Antibody Fv designs against ribosomal RNA large subunit methyltransferase H

The target was bacterial ribosomal RNA large subunit methyltransferase H: MAKMIFLTVGSLKNKACLALQEEYLGRIRHYTSCELIEARDATQKIPESENLLKKIGSGDFVVLLDEKGKTVSSTGLAQQIQKWNGQGLKRVVWIVGGAFGVAEEIKKKANLVLSLSSLTLPHELARVVFFEQIYRAFTILKGEKYHHE

The starting Fv, numbered sequentially along each chain, was: VH: DVQLQESGPSLVKPSQTLSLTCSVTGDSIAGKLWSWIRKFPGNRLEYMGFVKNPERLDYNPSLKSRISITRDTSKNQYYLDLNSVTTEDTATYYCANYHLDYWGQGTLVTVSA VL: DIVLTQSPATLSVTPGNSVSLSCRASQSVTASLHWYQQKSHESPRLLIKYTLFSVSGIPSRFSGSGSGTDFTLSINSVETEDFGMYFCQQSKSTIPTFGGGTKLEIK

Co-folded model of the target and the binder:
């Protein structure tokens, strides 16, 4: 099972969002090894993306979350994770960019670009939704009752 | 309605191995993480470690040379072995799930000659 | 290790009054801080998880607050069944640690 690295920009400031992030991360750790890495935010896209780049290793499988990415269902997300488990990957790095998005250098390193929703969400709420969907994907893979059909 | 129940000796002599069993009902132990915790006289709680399988486990560094946590999914049980005990290992031992929201009733183990 | 320091060690209160119990972490645990009640001869009971979230079946008079290194368990209008030990526990590290506890007793 590959280690999941959640690479995000900055810390959550809303305390309710922070508590939800930690709860879903705790639930995810029940299924797989994972780590949250919070890269330093910046006032501009390029310096911010450089902070993200410093956290990506050679050989990492990089998934970029981007509004222009391929939209997936909760079941589709679970199937994608199942596929990576079959490929013997060591590290899967999920990049959640800041308010300005990411520079082209990050997009070039992405092996997959996904969109979780066609809706526009506040940044901190979107990050919480991301962790909830990762948790939900694992419940689907294990046939647990959290996800209904 | 997950239930956990500790069993094993209530008295162990110094230098021996303390061996405890946790029996789990209401859920399968397979594919999940399970913990041992102890409470010393004086109300200090110490997390001892967890097990999922031989490739996914971890132990409190203070116990690493002496502790082993194993499981038997066919019996739906997991086990604590603590080697080379001293009187300082006298405590109430609890089994619990990984998230520590389901606890056994606890079993007092006294280490004395 | 992340050390959790609980204060006060003992808190005497008349039923009906409100209290706050403190837990301070030696380094940030973000929101990964949980509260337990333990009565005599019973196992610990989880009250609040991840700083803010009451566990199902826990009375609404229990609430949690804080983040980072400073955390509070509040009990509004203490009832006689609330007397006992209270522990905080962090899950930020792989091997969790517990605070030394606060004894809540009748004044």
């Amino acid at each position: 099972m590959a280690k999941m690295i959640f690479l995000t920009v900055g810390s959550l400031k809303n305390k309710a969002c922070l508590a939800l992030q930690e709860e879903y991360l705790g639930r995810i750790r029940h299924y797989t090894s994972c780590e949250l890495i919070e890269a330093r935010d910046a006032t501009q896209k390029i310096p911010e993306s450089e902070n993200l780049l410093k956290k990506i290793g050679s050989g990492d499988f990089v998934v970029l979350l981007d509004e222009k990415g391929k939209t997936v269902s909760s079941t589709g997300l679970a199937q994608q994770i199942q596929k990576w488990n079959g490929q013997g990957l060591k590290r899967v790095v999920w990049i959640v960019g800041g308010a300005f998005g990411v520079a082209e250098e990050i997009k070039k390193k992405a092996n997959l670009v996904l969109s979780l929703s066609s809706l526009t969400l506040p940044h901190e709420l979107a990050r919480v939704v991301f962790f909830e969907q990762i948790y939900r994907a694992f419940t689907i893979l294990k046939g647990e009752k959290y996800h209904h059909e | 309605d997950v239930q956990l129940q500790e069993s094993g000796p209530s008295l162990v002599k110094p230098s021996q191995t303390l061996s405890l069993t946790c029996s789990v009902t209401g859920d399968s132990i397979a594919g999940k993480l399970w913990s041992w915790i102890r409470k010393f006289p004086g109300n200090r709680l110490e997390y001892m470690g967890f097990v999922k399988n031989p490739e996914r486990l971890d132990y409190n560094p203070s116990l690493k040379s002496r502790i082993s946590i194993t499981r038997d999914t066919s019996k739906n049980q997991y086990y604590l072995d603590l080697n080379s005990v001293t009187t300082e290992d006298t405590a109430t031992y609890y089994c619990a799930n990984y998230h520590l929201d389901y606890w056994g009733q606890g079993t007092l183990v006294t280490v004395s000659a | 290790d992340i050390v959790l320091t609980q204060s006060p060690a003992t808190l005497s209160v008349t039923p009906g009054n409100s209290v706050s119990l403190s837990c301070r972490a030696s380094q940030s645990v973000t929101a990964s801080l949980h509260w337990y009640q333990q009565k005599s001869h019973e196992s610990p009971r989880l009250l609040i998880k991840y700083t803010l979230f009451s566990v199902s079946g826990i009375p609404s008079r229990f609430s949690g607050s804080g983040s980072g290194t400073d955390f509070t368990l509040s009990i509004n209008s203490v009832e006689t069944e609330d007397f006992g030990m209270y522990f905080c526990q962090q899950s930020k590290s792989t091997i969790p640690t517990f605070g030394g506890g606060t004894k809540l007793e009748i004044k």

All structures and outcomes here were computed, and none was confirmed by experiment.

The first design carried heavy-chain L33G in CDR-H1, where Leu33 had rested against target His30 and hydrogen-bonded to it through its backbone. We'd expect this variant to bind more strongly than the start, so it became the reference, the best design so far and the basis for further substitutions. Gly33 kept the hydrogen bond, which needs no side chain. Removing the leucine may have relieved crowding or let the loop settle.

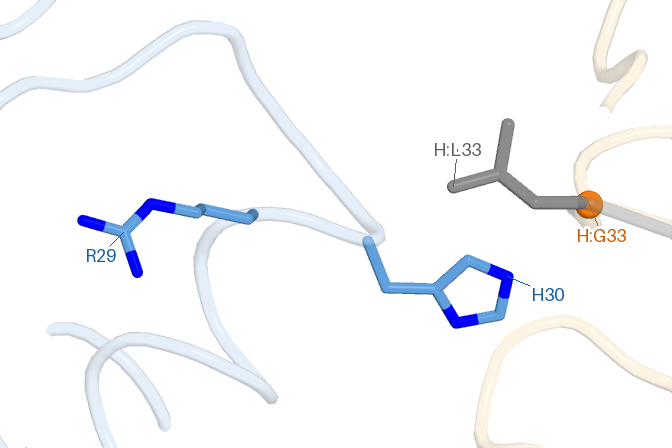
Heavy-chain L33G beside target Arg29 and His30, with the old side chain in gray, the new one in orange and target residues in blue. In every panel, a dashed line is a polar contact in that particular model; only those that persist from model to model count as bonds in the text.

Heavy-chain Y98F removed the hydroxyl from a CDR-H3 tyrosine that lay against target His30. Predicted binding was judged about equivalent, and the reference was kept. Phe98 made the same contact, suggesting that the ring mattered more than the hydroxyl.

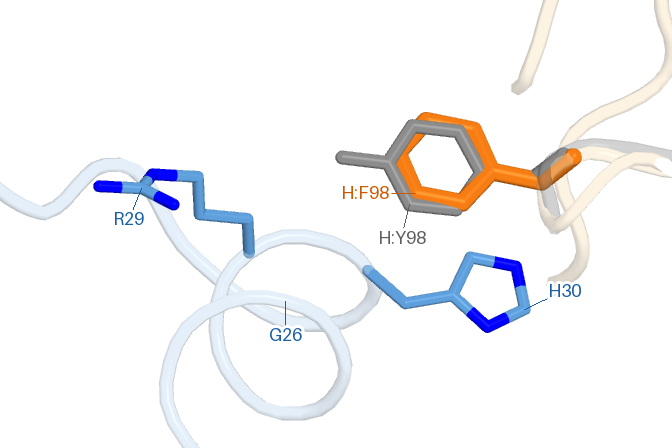
Heavy-chain Y98F with target Gly26, Arg29 and His30.

Light-chain A31N replaced a CDR-L1 alanine nestled against Leu18, Ala19 and Glu22 on a target helix. By the model's reckoning, this variant was a far weaker binder than the reference. It could not be placed reliably on the target. A spot that fitted a methyl group probably had little room for a larger, polar amide.

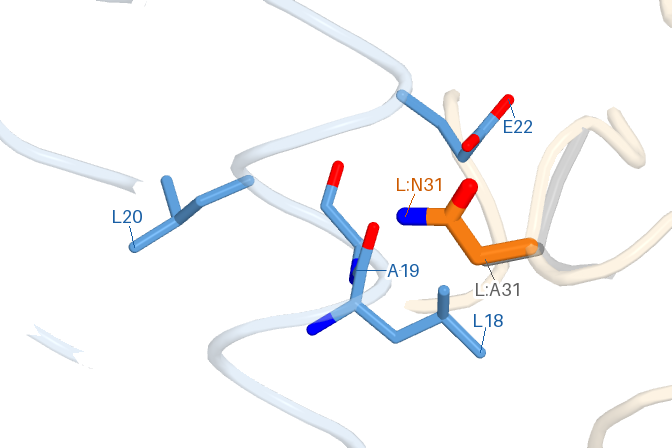
Light-chain A31N laid onto the earlier design's pose, with target Leu18, Ala19, Leu20 and Glu22.

Heavy-chain Y98H put a different ring in place of the tyrosine on target His30. We'd expect weaker binding than the reference's. His98 only grazed His30, and a new salt bridge from light-chain Lys92 to target Glu22 did not compensate. The smaller, more polar imidazole seemed to cover His30 less well than tyrosine or phenylalanine.

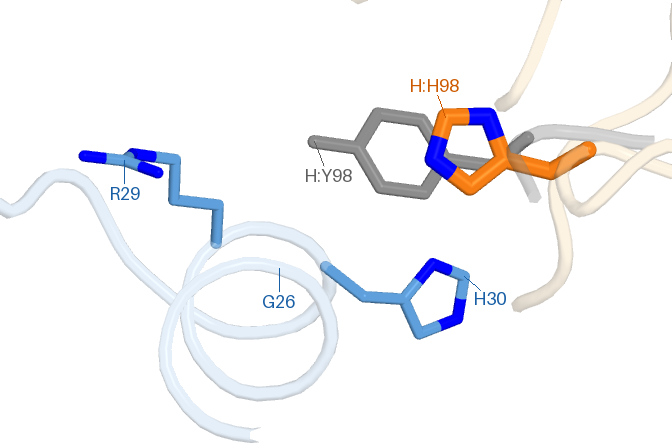
Heavy-chain Y98H with target Gly26, Arg29 and His30.

Light-chain T30L changed a CDR-L1 threonine that both touched and hydrogen-bonded to target Glu22. Its predicted binding was judged better, and it became the reference. Leu30 lost the hydrogen bond but still leaned on Glu22, and in later models it also reached target Leu18 and Glu38. Covering leucine and the carbon stems of glutamates was plausibly worth more than an exposed hydrogen bond.

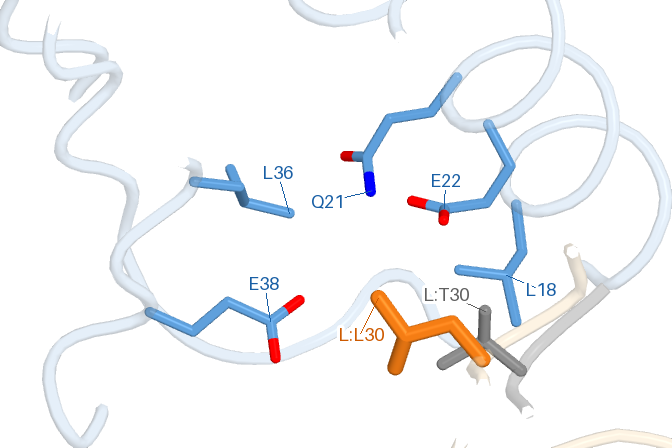
Light-chain T30L with target Leu18, Gln21, Glu22, Leu36 and Glu38.

Light-chain S91D added a negative charge to CDR-L3, where Ser91 had brushed target Arg29. The model made this variant a weaker binder than the reference. Asp91 remained in marginal contact and formed no salt bridge, while light-chain Lys92 now lay near the like-charged Arg29. That repulsion, or the cost of an unpaired carboxylate, could account for the loss.

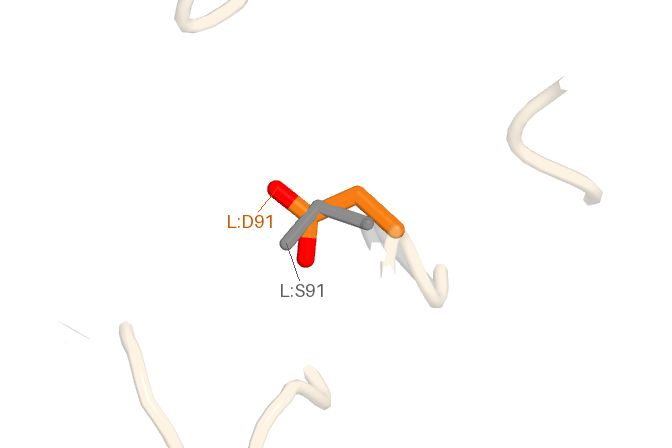
Close-up of light-chain S91D, with no target residue near enough to be drawn.

Light-chain L52R replaced a CDR-L2 leucine that sat against target Lys15 and Ala19. We'd expect this design to bind far more weakly than the reference. No dependable complex emerged. Arginine likely suited the spot poorly because it brought a positive charge toward Lys15 and gave up a compact hydrophobic contact.

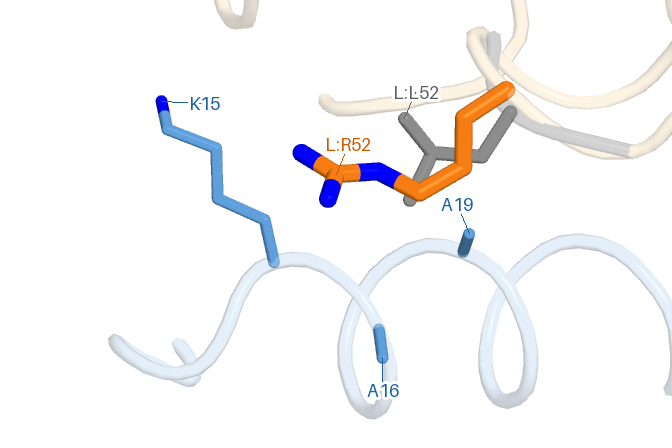
Light-chain L52R laid onto the earlier design's pose, with target Lys15, Ala16 and Ala19.

The next design combined heavy-chain Y98I with light-chain S32T and F53L. Tyr98 had contacted target His30, Ser32 in CDR-L1 had hydrogen-bonded to target Glu22, and Phe53 in CDR-L2 had covered target Ala19, Leu20 and Glu23. Predicted binding was judged far worse than the reference's, and the pose was uncertain. Losing the aromatic rings or crowding the serine's hydrogen bond with a methyl group could have been responsible, but these effects could not be separated.

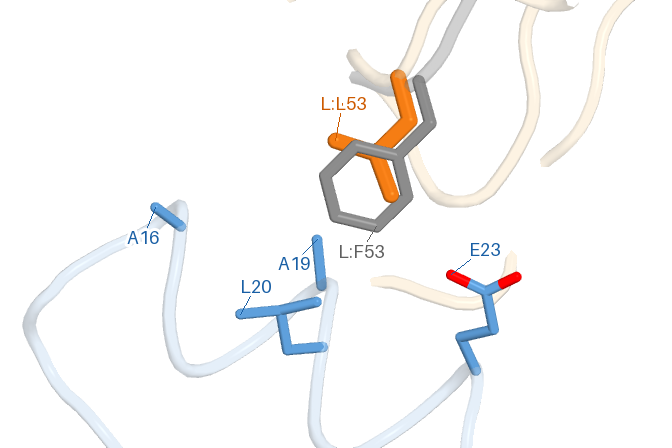
Light-chain F53L laid onto the earlier design's pose, with target Ala16, Ala19, Leu20 and Glu23.

Heavy-chain D58L, Y98F and H99F were made together. Asp58 in CDR-H2 had no stable target contact, Tyr98 lay on target His30, and His99 in CDR-H3 only skimmed target Gly26, Arg27 and His30. By the model's reckoning this was a stronger binder, and it became the reference with all three substitutions.

Phe98 now rested on Arg29 and His30, and Phe99 on Arg27 and His30, while Leu58 made no lasting contact. Heavy-chain Arg56 picked up target Thr32, and light-chain Lys49 was no longer near the like-charged Arg27. Flat rings pack well against arginine and histidine, and Y98F alone had been neutral, so Phe99 was a plausible contributor, though H99F was not tested by itself.

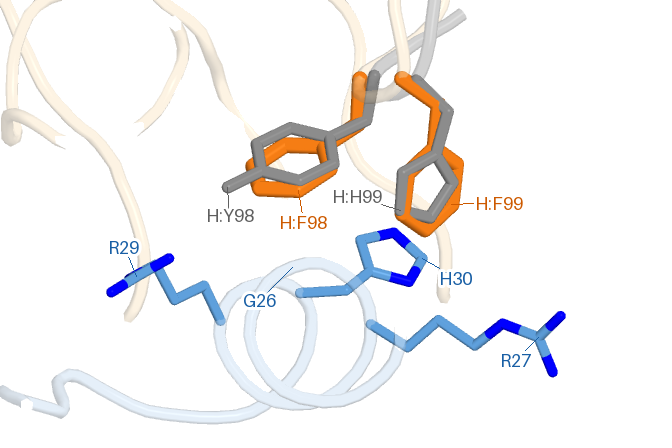
Heavy-chain Y98F and H99F with target Gly26, Arg27, Arg29 and His30.

Light-chain K92R exchanged one basic residue for another in CDR-L3, where Lys92 had made only glancing contact with target Arg29. We'd expect binding on par with the reference, which stayed unchanged. Arg92 hydrogen-bonded to the backbone of target Leu36 but also put its charge near Arg29, and the two effects may have cancelled.

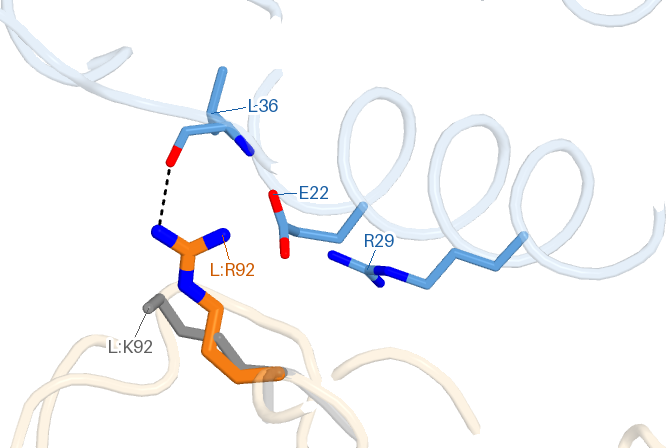
Light-chain K92R with target Glu22, Arg29 and Leu36.

Light-chain L30V, Y50R and L52I all altered residues along the target helix. Leu30 had touched target Leu18, Glu22 and Glu38, Tyr50 in CDR-L2 had lain across Glu22 and Glu23, and Leu52 had met Lys15 and Ala19. Predicted binding was judged far worse than the reference's, with no trustworthy pose. Although arginine might seem to suit the glutamates, losing the tyrosine ring and reshaping both leucines may have spoiled the fit. No single substitution could be blamed.

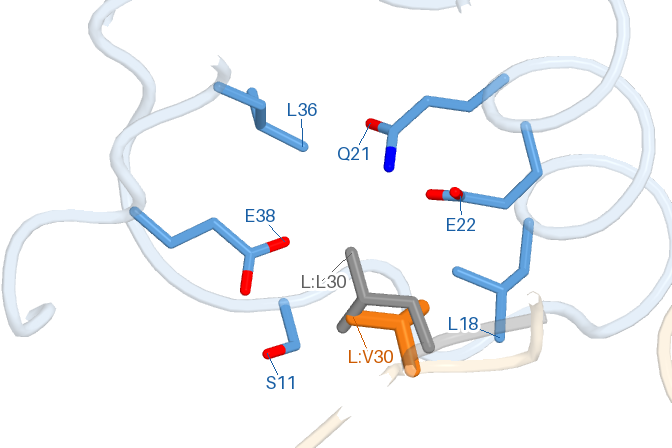
Light-chain L30V with target Leu18, Gln21, Glu22, Leu36 and Glu38.

Light-chain L30R, Y50L and L52V changed the same positions, again starting from Leu30 and Tyr50 around target Glu22 and Leu52 on target Lys15 and Ala19. The model rated this variant a weaker binder than the reference.

Arg30 formed a salt bridge with Glu22 and contacted target Leu18 and Leu36, Leu50 kept the tyrosine's partners, and Val52 fell out of steady contact. New hydrogen bonds involving backbone atoms joined heavy-chain Arg56 to target Thr32, and light-chain Ser91 and Lys92 to target Arg29. However, light-chain Ala31 left target Ala19, and light-chain Phe53 left target Leu20 and Glu23. The polar gains apparently did not repay the lost packing along the helix.

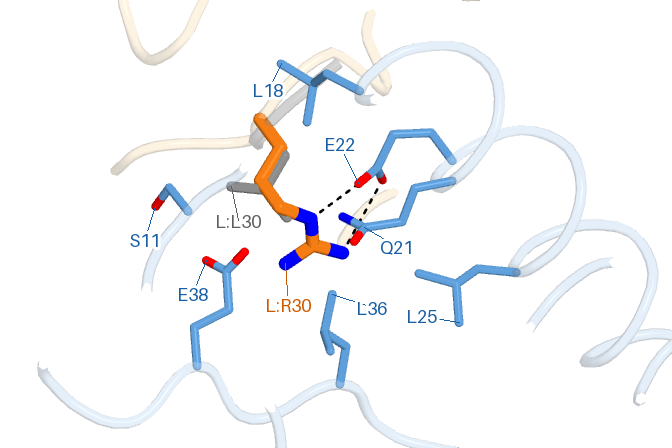
Light-chain L30R with target Leu18, Gln21, Glu22, Leu25, Leu36 and Glu38.

Another design paired light-chain Y50L and L52V with heavy-chain F98Y. Tyr50 had covered target Glu22 and Glu23, Leu52 had touched target Lys15 and Ala19, and Phe98 had rested on target Arg29 and His30. We'd expect far weaker binding than the reference's, and the model found no convincing arrangement. Tyrosine and phenylalanine had earlier been interchangeable at heavy-chain 98, so suspicion fell on the smaller CDR-L2 side chains, though they were never tested alone.

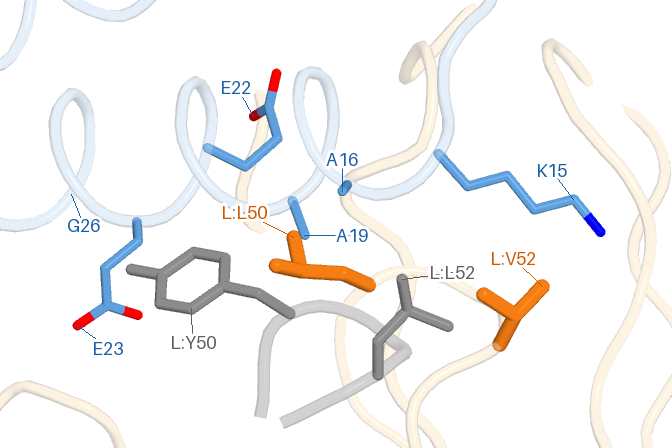
Light-chain Y50L and L52V with target Lys15, Ala16, Ala19, Glu22, Glu23 and Gly26.

Heavy-chain D101E lengthened a CDR-H3 aspartate that had no consistent contact with the target. Predicted binding was judged about equivalent, and the reference was retained. Glu101 also stayed clear of the target, as might be expected of a conservative change outside the interface.

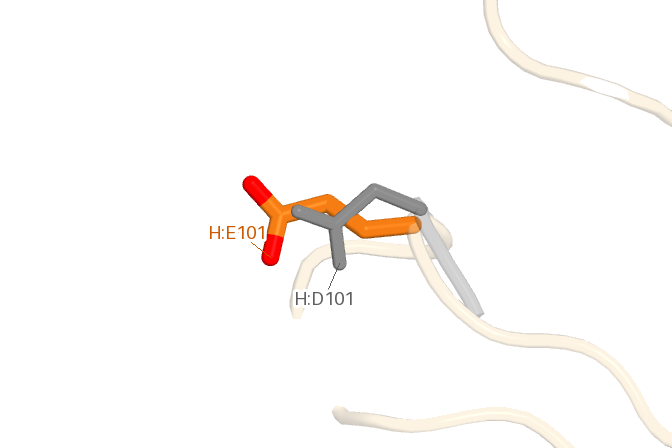
Close-up of heavy-chain D101E, with no target residue near enough to be drawn.

Heavy-chain F99L replaced the ring that lay against target Arg27 and His30. By the model's reckoning, this variant was a far weaker binder than the reference. Leu99 lost both contacts and merely brushed target Gly26, while light-chain Lys49 and Lys92 came near the like-charged target Arg27 and Arg29, respectively. This single substitution suggested that hydrophobicity was not enough here. Since histidine had also made little contact, the broad, nonpolar face of phenylalanine seemed to be what fitted.

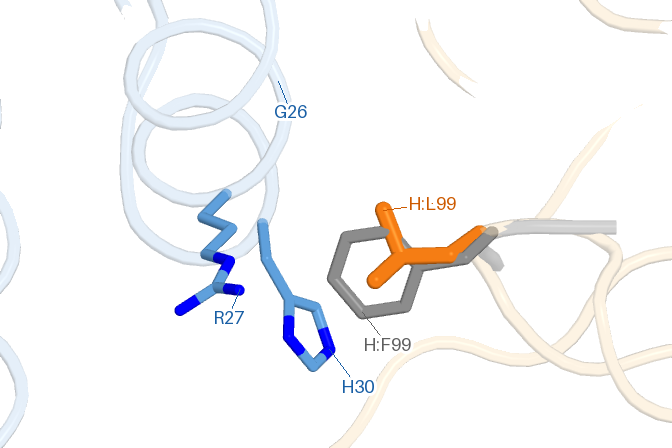
Heavy-chain F99L with target Gly26, Arg27 and His30.

Heavy-chain K32T and R56N were combined with light-chain L30V. Lys32 in CDR-H1 had leaned on target His30, Arg56 in CDR-H2 had hydrogen-bonded to the backbone of target Arg29 and touched target Thr32, and Leu30 had spanned target Leu18, Glu22 and Glu38. We'd expect far weaker binding than the reference's.

Heavy-chain Thr32 hydrogen-bonded to His30, but Asn56 lost steady contact and Val30 no longer reached Glu38. Heavy-chain Phe98 also left target Arg29, and light-chain Phe53 left target Glu23. Light-chain Lys92 gained a salt bridge to Glu22, while light-chain Lys49 approached target Arg27. The shorter side chains probably loosened the interface, in shares that could not be assigned.

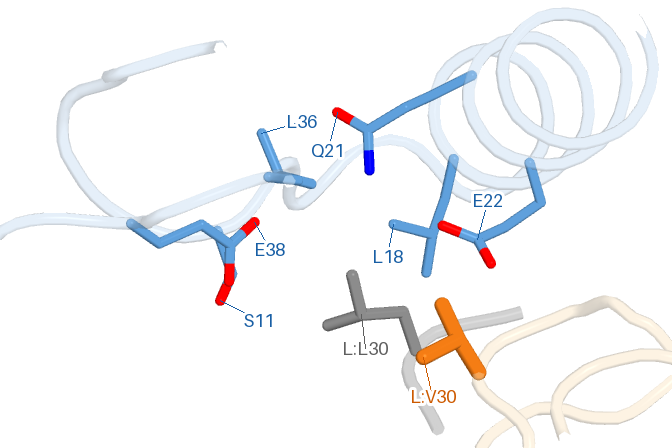
Light-chain L30V with target Leu18, Gln21, Glu22, Leu36 and Glu38.

Heavy-chain R56M and F99N were made with light-chain K49Q. Arg56 had engaged the target's Arg29 backbone and Thr32, Phe99 had covered target Arg27 and His30, and the framework residue Lys49 had formed a salt bridge with target Glu23. Predicted binding was judged far worse than the reference's, and the binder's position was unresolved. Given F99L, losing the ring might have been enough, but the design also gave up arginine's hydrogen-bond donors and lysine's charge.

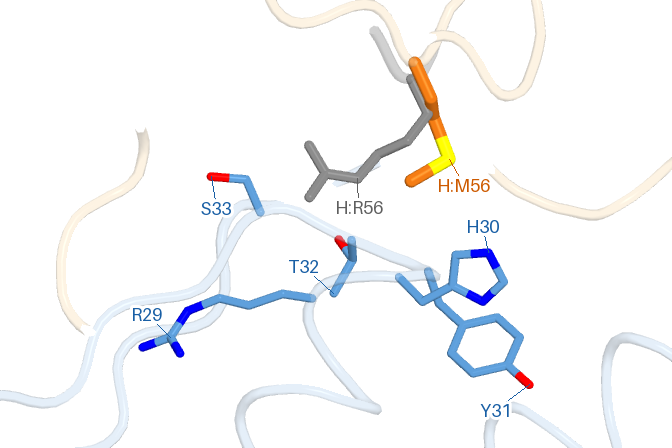
Heavy-chain R56M laid onto the earlier design's pose, with target Arg29, His30, Tyr31, Thr32 and Ser33.

The best design overall carried heavy-chain L33G, D58L, Y98F and H99F and light-chain T30L. It had a confidently modelled interface and was predicted to bind far better than the start.

Its sequence was: VH: DVQLQESGPSLVKPSQTLSLTCSVTGDSIAGKGWSWIRKFPGNRLEYMGFVKNPERLLYNPSLKSRISITRDTSKNQYYLDLNSVTTEDTATYYCANFFLDYWGQGTLVTVSA VL: DIVLTQSPATLSVTPGNSVSLSCRASQSVLASLHWYQQKSHESPRLLIKYTLFSVSGIPSRFSGSGSGTDFTLSINSVETEDFGMYFCQQSKSTIPTFGGGTKLEIK

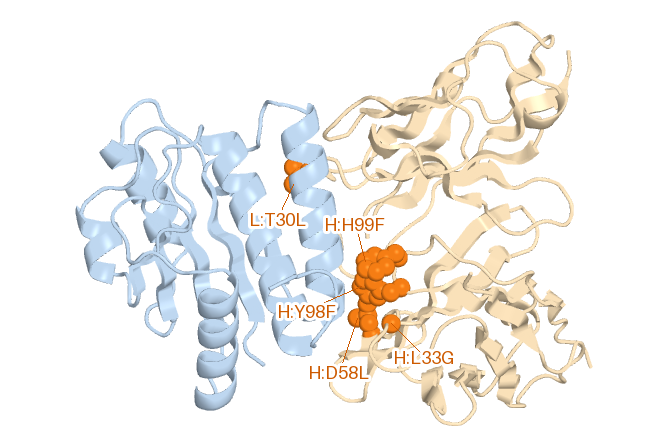
The whole final complex, with the target in pale blue, the binder in pale orange and side chains that differ from the start as orange spheres.

The predictions favored a binder that packed closely along the target's helical face from Lys15 to His30. Around target Arg27, Arg29 and His30, they favored heavy-chain phenylalanine at 99, phenylalanine or tyrosine at 98, and glycine at 33, bonding through its backbone. Heavy-chain Lys32 and Lys52 also lay against His30, with Lys52 hydrogen-bonding to its backbone, while Arg56 reached the Arg29 backbone. None of these basic residues was tested alone.

Around target Leu18, Ala19 and Glu22, the predictions favored light-chain leucine at 30, a small alanine at 31 and leucine at 52. Light-chain Tyr50 and Phe53 supplied rings against the helix, Ser32 a hydrogen bond to Glu22, and Lys49 a salt bridge to Glu23, although these were changed only in combinations. The predictions argued against asparagine at light-chain 31, arginine facing target Lys15, an unpaired aspartate at light-chain 91, histidine at heavy-chain 98 and leucine at heavy-chain 99. New salt bridges and hydrogen bonds did not rescue designs that had lost their packing.